# Nanobody variants against a bacterial DUF2023 domain-containing protein

How can a nanobody grip a surface that mixes exposed strand backbone, charged side chains and nonpolar patches? Polar groups need partners to replace the water they lose, while nonpolar groups need a close fit. That is the problem posed by this site on a bacterial DUF2023 domain-containing protein. All structures and binding changes here come from computational modelling of the interface, not from measurement.

Target sequence: MKVLSHHIYEYRKGLRNLILHTMKASQRHEAQMRLQRHGISYLVYELAPDKINIFFGAPECIEVLRRIGKNSLTDFTSEEDFILGTMLGYDRLQQCQRFLQRKRSDMAIADTANSPCRRWA

Starting nanobody: EVQLVESGGGVVQPGGSLRLSCAASGFTISRYSMYWYRQAAGIERELIAAIYYSGSTYYVDSVKGRFTISRDNSENTMYLQMNSLRAEDTGLYYCARPQTPSPVTVYNGKGWLSWGQGTLVTVSS

Predicted starting complex, target first:
């Protein structure tokens, strides 16, 4: 809970707009109540019996995650992954590099699956 | 329309037991995490028990070992078995459901929960 309190402090000081925190499921209630007492929006993914992912921060960031409508980060498209990294405040150049790498991997898989190559004549 | 109807409240002596029911309509209870809240006079509603999508449960320390949350998916009903009741357990008991189905829960201001009307539990000699 000390880590959560530090993250709440960072958010309230405007240092971060969205925070992702993984924690034990047993701590979920206290985390939710603490965020609600501070008026902080959040979204919980509850995919594992013993662990949760909690996102909290600006209402706009939480609404974006809600509209993406997924329950696992592994299901995010390259575009959704980029949106998330931007909201989390990750380095912009690194996010661009990550996006291009994911798109190259997607394109290579598609080319392998559908290629008989024909030339432009 | 989403509806939650609590029942089973009443007057009981200290040390007694009650079983509360929360009948759900307009949605399938097994697709949601479900909660019991309690409200004593002059106090905000407090979460006392949860049953999560995974089937795991949560209890606040003051009711651990005395209360058991469960659900019957075939009856679309959640239960709270309350044993060893104490005077401080007196209050209105509400069942609640998040606005979004599991395995995702969203809070983005008030109204993140749908509530029942509550059932009164009075523990007195």
């Amino acid at each position: 809970m000390k880590v959560l309190s530090h993250h709440i402090y960072e958010y309230r000081k405007g240092l971060r707009n969205l925070i992702l925190h993984t924690m034990k499921a047993s701590q979920r209630h206290e985390a939710q109540m603490r965020l609600q007492r501070h008026g902080i929006s959040y979204l919980v993914y509850e995919l594992a019996p013993d662990k949760i992912n909690i996102f909290f921060g600006a209402p706009e960031c939480i609404e974006v995650l809600r509209r993406i409508g997924k329950n696992s980060l592994t299901d995010f498209t390259s575009e959704e992954d980029f949106i998330l990294g931007t909201m989390l405040g990750y380095d912009r150049l690194q996010q661009c590099q990550r996006f291009l790498q994911r798109k190259r991997s997607d394109m290579a898989i598609a080319d392998t699956a559908n290629s008989p190559c024909r030339r432009w004549a | 329309e989403v509806q939650l109807v609590e029942s089973g409240g009443g007057v009981v002596q200290p040390g007694g037991s009650l079983r509360l029911s929360c009948a759900a309509s307009g949605f399938t209870i097994s697709r949601y995490s479900m909660y019991w809240y309690r409200q004593a006079a002059g106090i905000e509603r407090e979460l006392i028990a949860a049953i999560y999508y995974s089937g795991s449960t949560y209890y606040v320390d003051s009711v651990k070992g005395r209360f058991t949350i469960s659900r019957d998916n075939s009856e679309n009903t959640m239960y709270l078995q309350m044993n060893s009741l104490r005077a401080e357990d007196t209050g209105l008991y509400y069942c609640a459901r998040p606005q979004t189905p599991s395995p995702v829960t969203v809070y983005n201001g008030k109204g993140w929960l749908s509530w029942g009307q509550g059932t009164l539990v009075t523990v007195s000699s």

Numbering runs sequentially along each chain, without an antibody scheme. Each variant is made from the parent, the best design so far.

1. The binder's Thr105, in CDR3, hydrogen-bonds to target Arg28 and pairs backbones with Val44. What is the net effect of Thr105→Tyr? Essentially none is predicted, and the parent stays. Tyrosine keeps the Arg28 bond, but the pose shifts, and it now lies against target Tyr42 and pairs with that backbone. Binder Pro103 likewise moves from target Glu46 to Val44, suggesting that the loop trades one strand register for a comparable one.

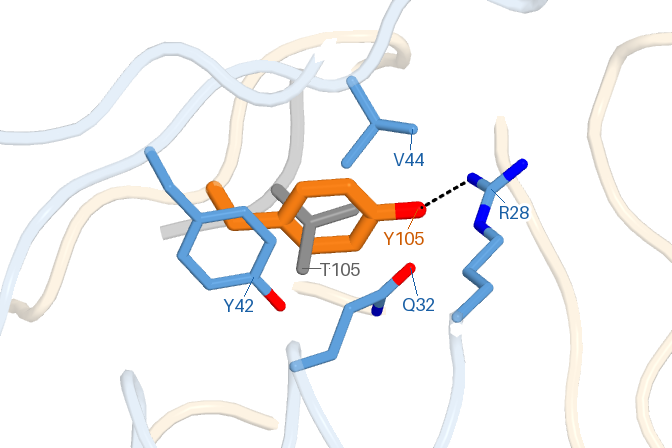
Thr105→Tyr near target Arg28, Tyr42 and Val44, with the old binder laid onto the new pose, the old side chain gray, the new one orange and target residues blue. Only one of the repeated predictions is pictured each time, with dashes for its possible hydrogen bonds; the discussion ignores those that don't recur across predictions.

2. Binder Ser56, in CDR2, grazes target Pro49, and binder Ser102, in CDR3, grazes target Glu46. Are Ser56→Trp and Ser102→Lys worth making together? Probably not; binding is predicted to fall steeply. No reliable pose emerges. Two much larger side chains may crowd the interface, but neither can be blamed alone.

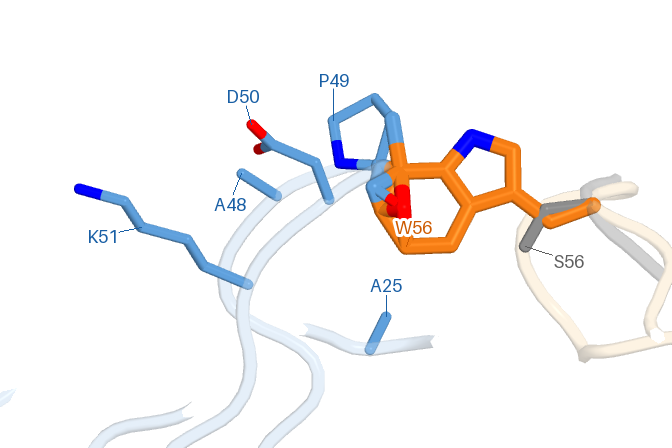
Ser56→Trp near target Ala25, Ala48 and Pro49.

3. The binder's Ser54, in CDR2, only brushes target Pro49. Does Ser54→Leu make a better binder? Yes, it is predicted to, and this variant becomes the parent. Leucine nestles against target Glu46, Ala48 and Pro49, and the backbones of binder Leu54 and Tyr53 hydrogen-bond to Glu46. The nonpolar side chain probably covers a patch that serine leaves open, settling the loop against the glutamate.

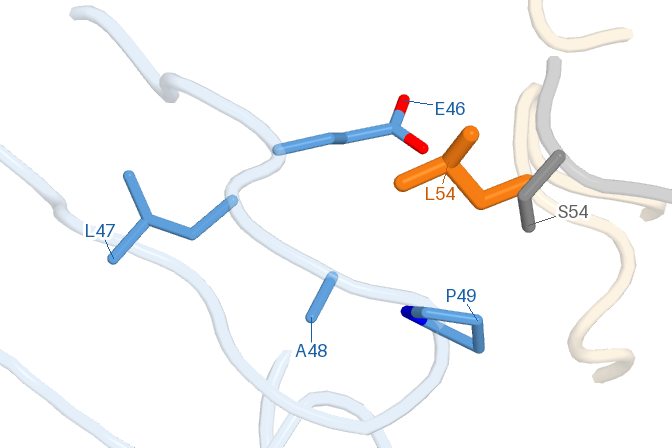
Ser54→Leu near target Glu46, Ala48 and Pro49.

4. Binder Ser56 sits just within reach of target Ala25 and Pro49. Is Ser56→Asn bad news for binding? The prediction is neither good nor bad, so serine stays. Asparagine makes the same faint contacts, as might be expected of a modest polar swap at the rim.

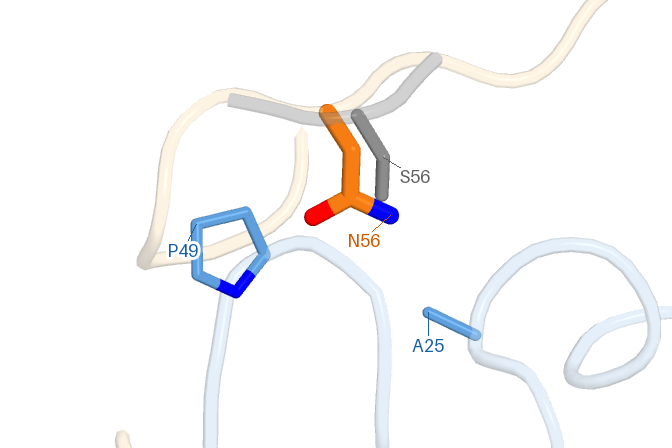
Ser56→Asn beside target Ala25 and Pro49.

5. In CDR3, binder Pro103 pairs backbones with target Glu46 and rests on Asn71, while binder Asn108 hydrogen-bonds to target Ser41 and touches Pro59. How do Pro103→His and Asn108→Thr affect complex formation? It is predicted to be favoured, and both mutations carry forward. Histidine retains only the Asn71 contact, and threonine merely skims target Ser41 and Ile62. Binder Pro101 gains contact with target Arg66, while binder Leu54 loses target Pro49. These contacts do not explain the gain, and neither mutation can take sole credit.

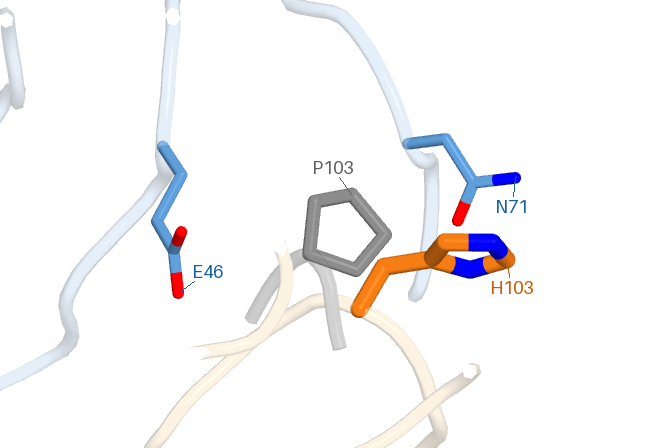
Pro103→His beside target Glu46 and Asn71.

6. The binder's Tyr35, in CDR1, lightly contacts target Arg28 and Gln32. Does Tyr35→Arg sacrifice binding strength? Yes, a large loss is predicted, so tyrosine stays. The variant cannot be placed on the target with confidence. A positive charge near Arg28 may be repelled, and the lost ring may have supported the binder's own loops.

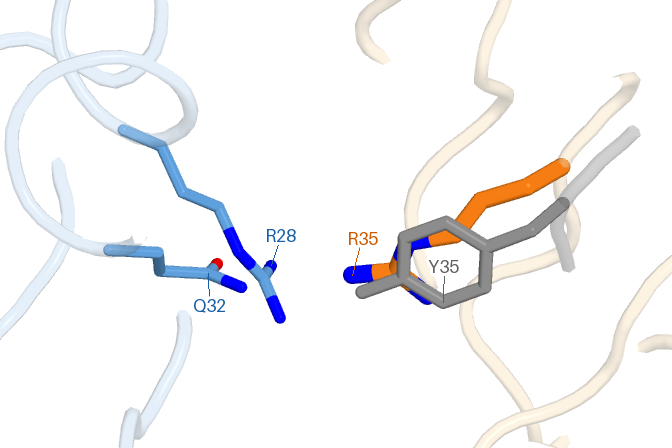
Tyr35→Arg near target Arg28 and Gln32.

7. Binder Tyr107, in CDR3, lies against target Gln36, Ile40 and Tyr42 and pairs backbones with Tyr42. What is the net effect of Tyr107→Asn? A large net loss in binding is predicted, and the parent stands. No dependable pose is found. Asparagine could still offer the backbone bond, so the likely deficit is the broad ring that spans helix and strand.

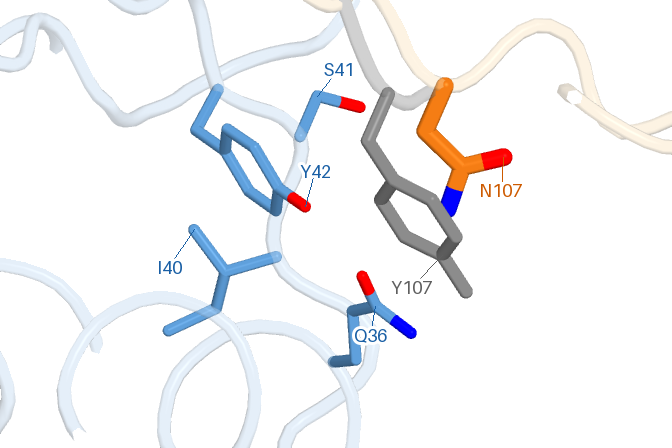
Tyr107→Asn, laid onto the earlier design's pose, near target Gln36, Ile40 and Tyr42.

8. The binder's Tyr58, in CDR2, leans on target His29 and hydrogen-bonds to it. Is Tyr58→Thr worth it? Probably not; predicted binding drops sharply, and tyrosine is kept. The modelled arrangement is uncertain. Short, branched threonine probably cannot reproduce the contact that a long aromatic side chain makes with histidine.

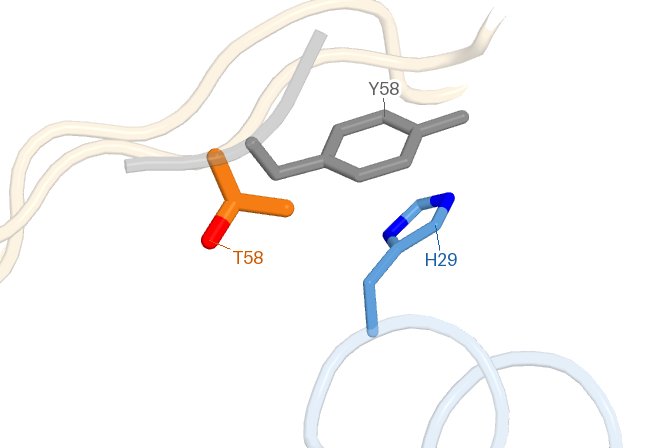
Tyr58→Thr beside target His29.

9. Binder Tyr107 still contacts target Gln36, Ile40 and Tyr42. Does Tyr107→Thr make a better binder? No, it is predicted to make a far worse one, and is set aside. There is no trustworthy pose to inspect. Threonine generally suits strands, but that preference apparently cannot replace the ring, which asparagine also lacks.

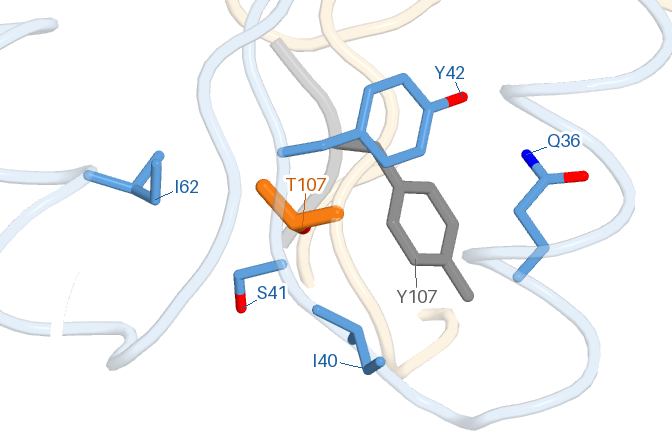
Tyr107→Thr near target Gln36, Ile40, Tyr42 and Ile62.

10. The binder's Ser102 has no consistent contact with the target in this parent. Is Ser102→Gly bad news? No, it is good news for predicted binding, and glycine joins the parent. Glycine itself hardly meets target Glu46, but binder His103 now packs against that residue and pairs with its backbone. Packing is lost between binder Tyr53 and Glu46, and between binder Pro101 and target Arg66. Glycine's backbone freedom may let its neighbour align with the target strand.

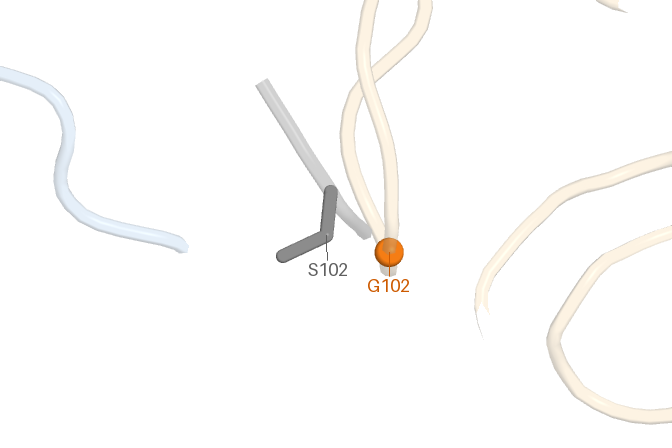
Ser102→Gly, with no target residue close enough to be drawn.

11. Binder Tyr53 and Leu54 both hydrogen-bond through their backbones to target Glu46, and the leucine covers Glu46 and Ala48. What do Tyr53→Arg and Leu54→Asn do to complex formation? It is predicted to be strongly disfavoured, and neither is kept. No convincing complex results. Losing leucine's nonpolar contact is a plausible cause, though the arginine could also disturb CDR2.

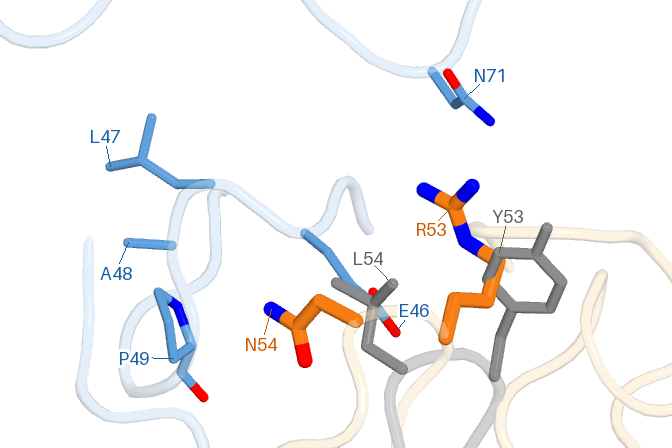
Tyr53→Arg and Leu54→Asn near target Glu46, Ala48, Pro49 and Asn71.

12. Binder Tyr35 just reaches target Arg28, while binder Leu54 bonds to target Glu46 and lies against it and Ala48. Do Tyr35→Asp and Leu54→Tyr sacrifice binding strength? Yes, predicted strength falls greatly, and the parent stays. The pose is unresolved. Aspartate might complement Arg28, but it removes a ring, and tyrosine may be too bulky for leucine's place; the effects cannot be separated.

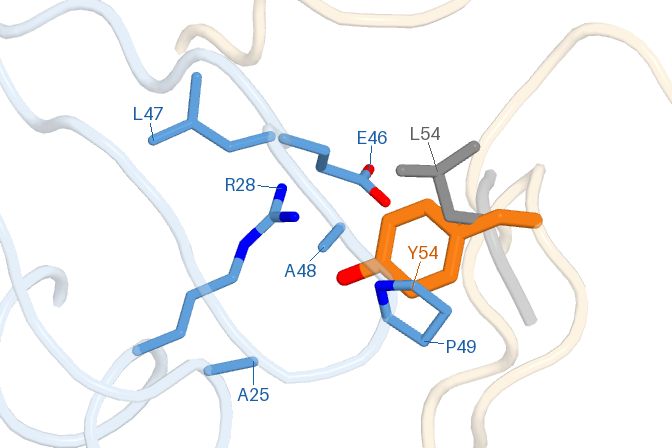
Leu54→Tyr, laid onto the earlier design's pose, near target Arg28, Glu46, Ala48 and Pro49.

13. Binder Tyr35 grazes target Arg28, and binder Ser56 grazes target Ala25 and Pro49. What is the net effect of Tyr35→Trp with Ser56→Asp? A large net loss is computed, and both are dropped. Tryptophan brushes target Arg28 and Gln32, aspartate rests on Pro49, and binder Tyr107 regains contact with target Ile40. The contacts do not explain the loss. A larger ring could strain the binder, or aspartate could pay for shedding water.

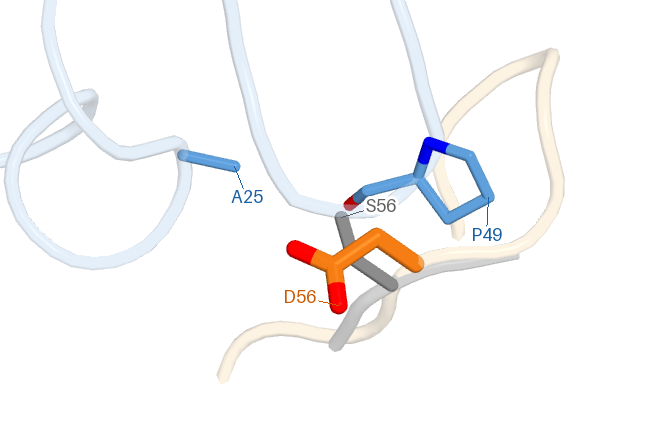
Ser56→Asp beside target Ala25 and Pro49.

14. The binder's Tyr58 rests against target His29. Is Tyr58→Asn worth making? Probably not; binding is predicted to fall, so tyrosine remains. Asparagine touches His29 and hydrogen-bonds to its backbone, binder Val60 also reaches His29, and binder Tyr107 meets target Ile40. These contacts may explain why the loss is milder than with threonine, yet they seem not to replace the ring.

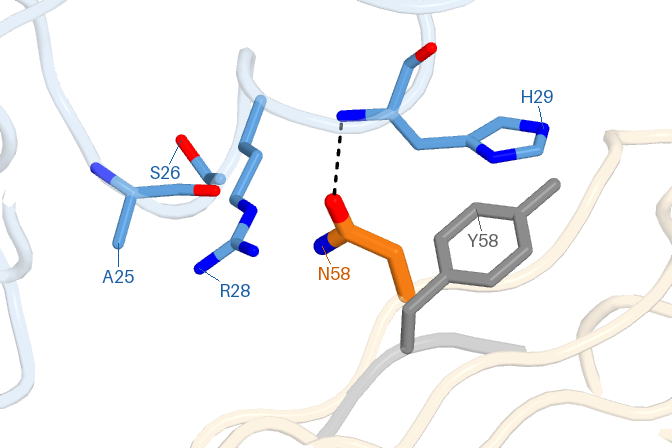
Tyr58→Asn near target Ala25, Ser26, Arg28 and His29.

15. Binder Tyr53 bonds through its backbone to target Glu46, while binder Tyr107 contacts target Gln36 and Tyr42, pairing backbones with the latter. Do Tyr53→Val and Tyr107→Pro make a better binder? No, the prediction is a far worse one, and the parent holds. No settled pose appears. Proline lacks both an aromatic ring and the amide hydrogen used in strand pairing, making it a likely cause, although valine may contribute.

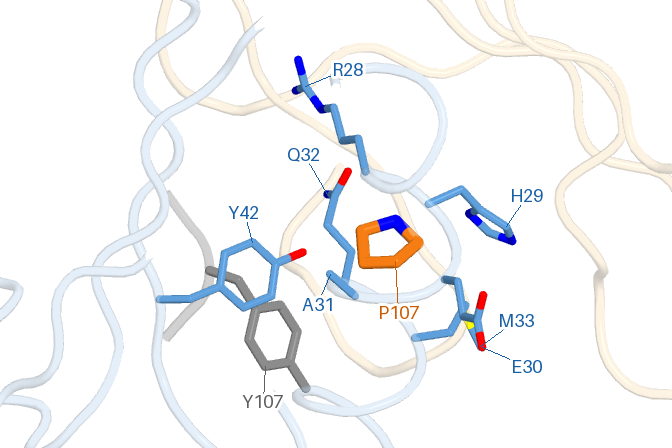
Tyr107→Pro, laid onto the earlier design's pose, with target Arg28, His29, Gln32 and Tyr42.

16. The binder's His103 pairs backbones with target Glu46 and touches both Glu46 and Asn71. Is His103→Arg bad news? No, it is good news: predicted binding improves, and arginine enters the parent. It keeps the backbone pairing, lies along target Tyr45 and Glu46, and hydrogen-bonds to the backbones of target Glu46 and Leu47. Binder Leu54 and Tyr107 regain target Pro49 and Ile40, respectively. Arginine's reach and hydrogen-bond donors probably suit the exposed carbonyls, and the nearby glutamate may favour its charge.

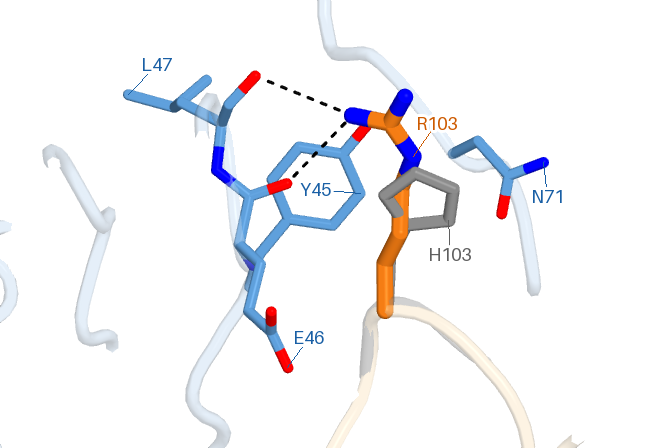
His103→Arg near target Tyr45, Glu46, Leu47 and Asn71.

17. Binder Tyr53 offers a backbone hydrogen bond to target Glu46. How does Tyr53→Phe affect complex formation? It is predicted to be about the same, so tyrosine stays. Phenylalanine preserves the bond, suggesting that the hydroxyl adds little here.

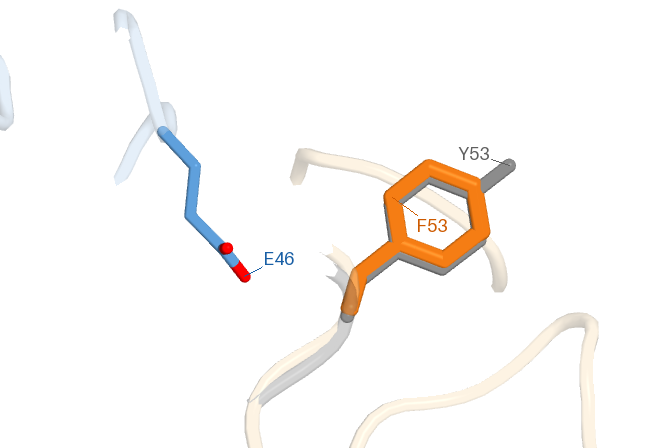
Tyr53→Phe beside target Glu46.

18. The binder's Ser56 now hydrogen-bonds to the backbone of target Pro49. Does Ser56→Glu sacrifice binding strength? No, predicted strength is preserved, and without a gain the parent stays. Glutamate exchanges that bond for contact with target Ala25. Like asparagine, it can probably keep its polar end in water at the rim.

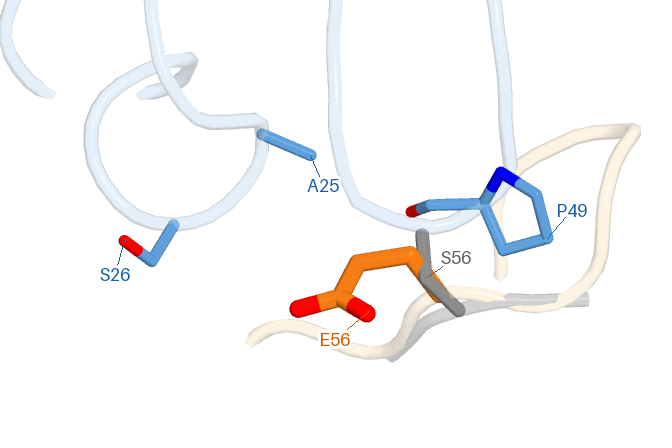
Ser56→Glu near target Ala25, Ser26 and Pro49.

The best design is variant 16, which is predicted to bind far better than the start. Relative to the starting nanobody, it carries Ser54→Leu, Ser102→Gly, Pro103→Arg and Asn108→Thr.

Final sequence: EVQLVESGGGVVQPGGSLRLSCAASGFTISRYSMYWYRQAAGIERELIAAIYYLGSTYYVDSVKGRFTISRDNSENTMYLQMNSLRAEDTGLYYCARPQTPGRVTVYTGKGWLSWGQGTLVTVSS

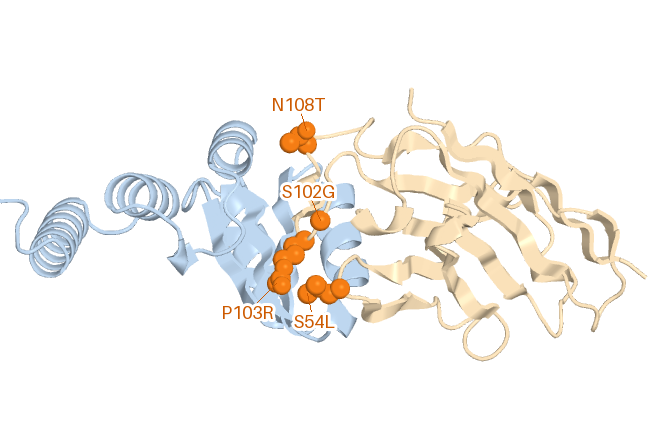
The whole final complex, with the target pale blue, the binder pale orange and side chains that differ from the start as orange spheres.

What does this target want from a binder? The predictions favour a CDR3 that runs along its strand, with binder Arg103, Thr105 and Tyr107 pairing backbones with target Glu46, Val44 and Tyr42, and binder Val104 and Val106 covering target Leu43. In that loop they favour a long hydrogen-bond donor at 103, flexible glycine at 102 and an aromatic ring at 107. The contribution of Thr108 alone is unknown.

In the binder's CDR2, the predictions favour leucine at 54 against target Glu46, Ala48 and Pro49, and tyrosine at 58 against target His29. Binder position 53 accepts phenylalanine, and 56 accepts asparagine or glutamate, without gain. The predictions argue against shrinking binder Tyr58 or Tyr107, and for leaving Tyr35 alone: despite its slight contact, every variant replacing it is computed to bind far worse, though only arginine is tested by itself.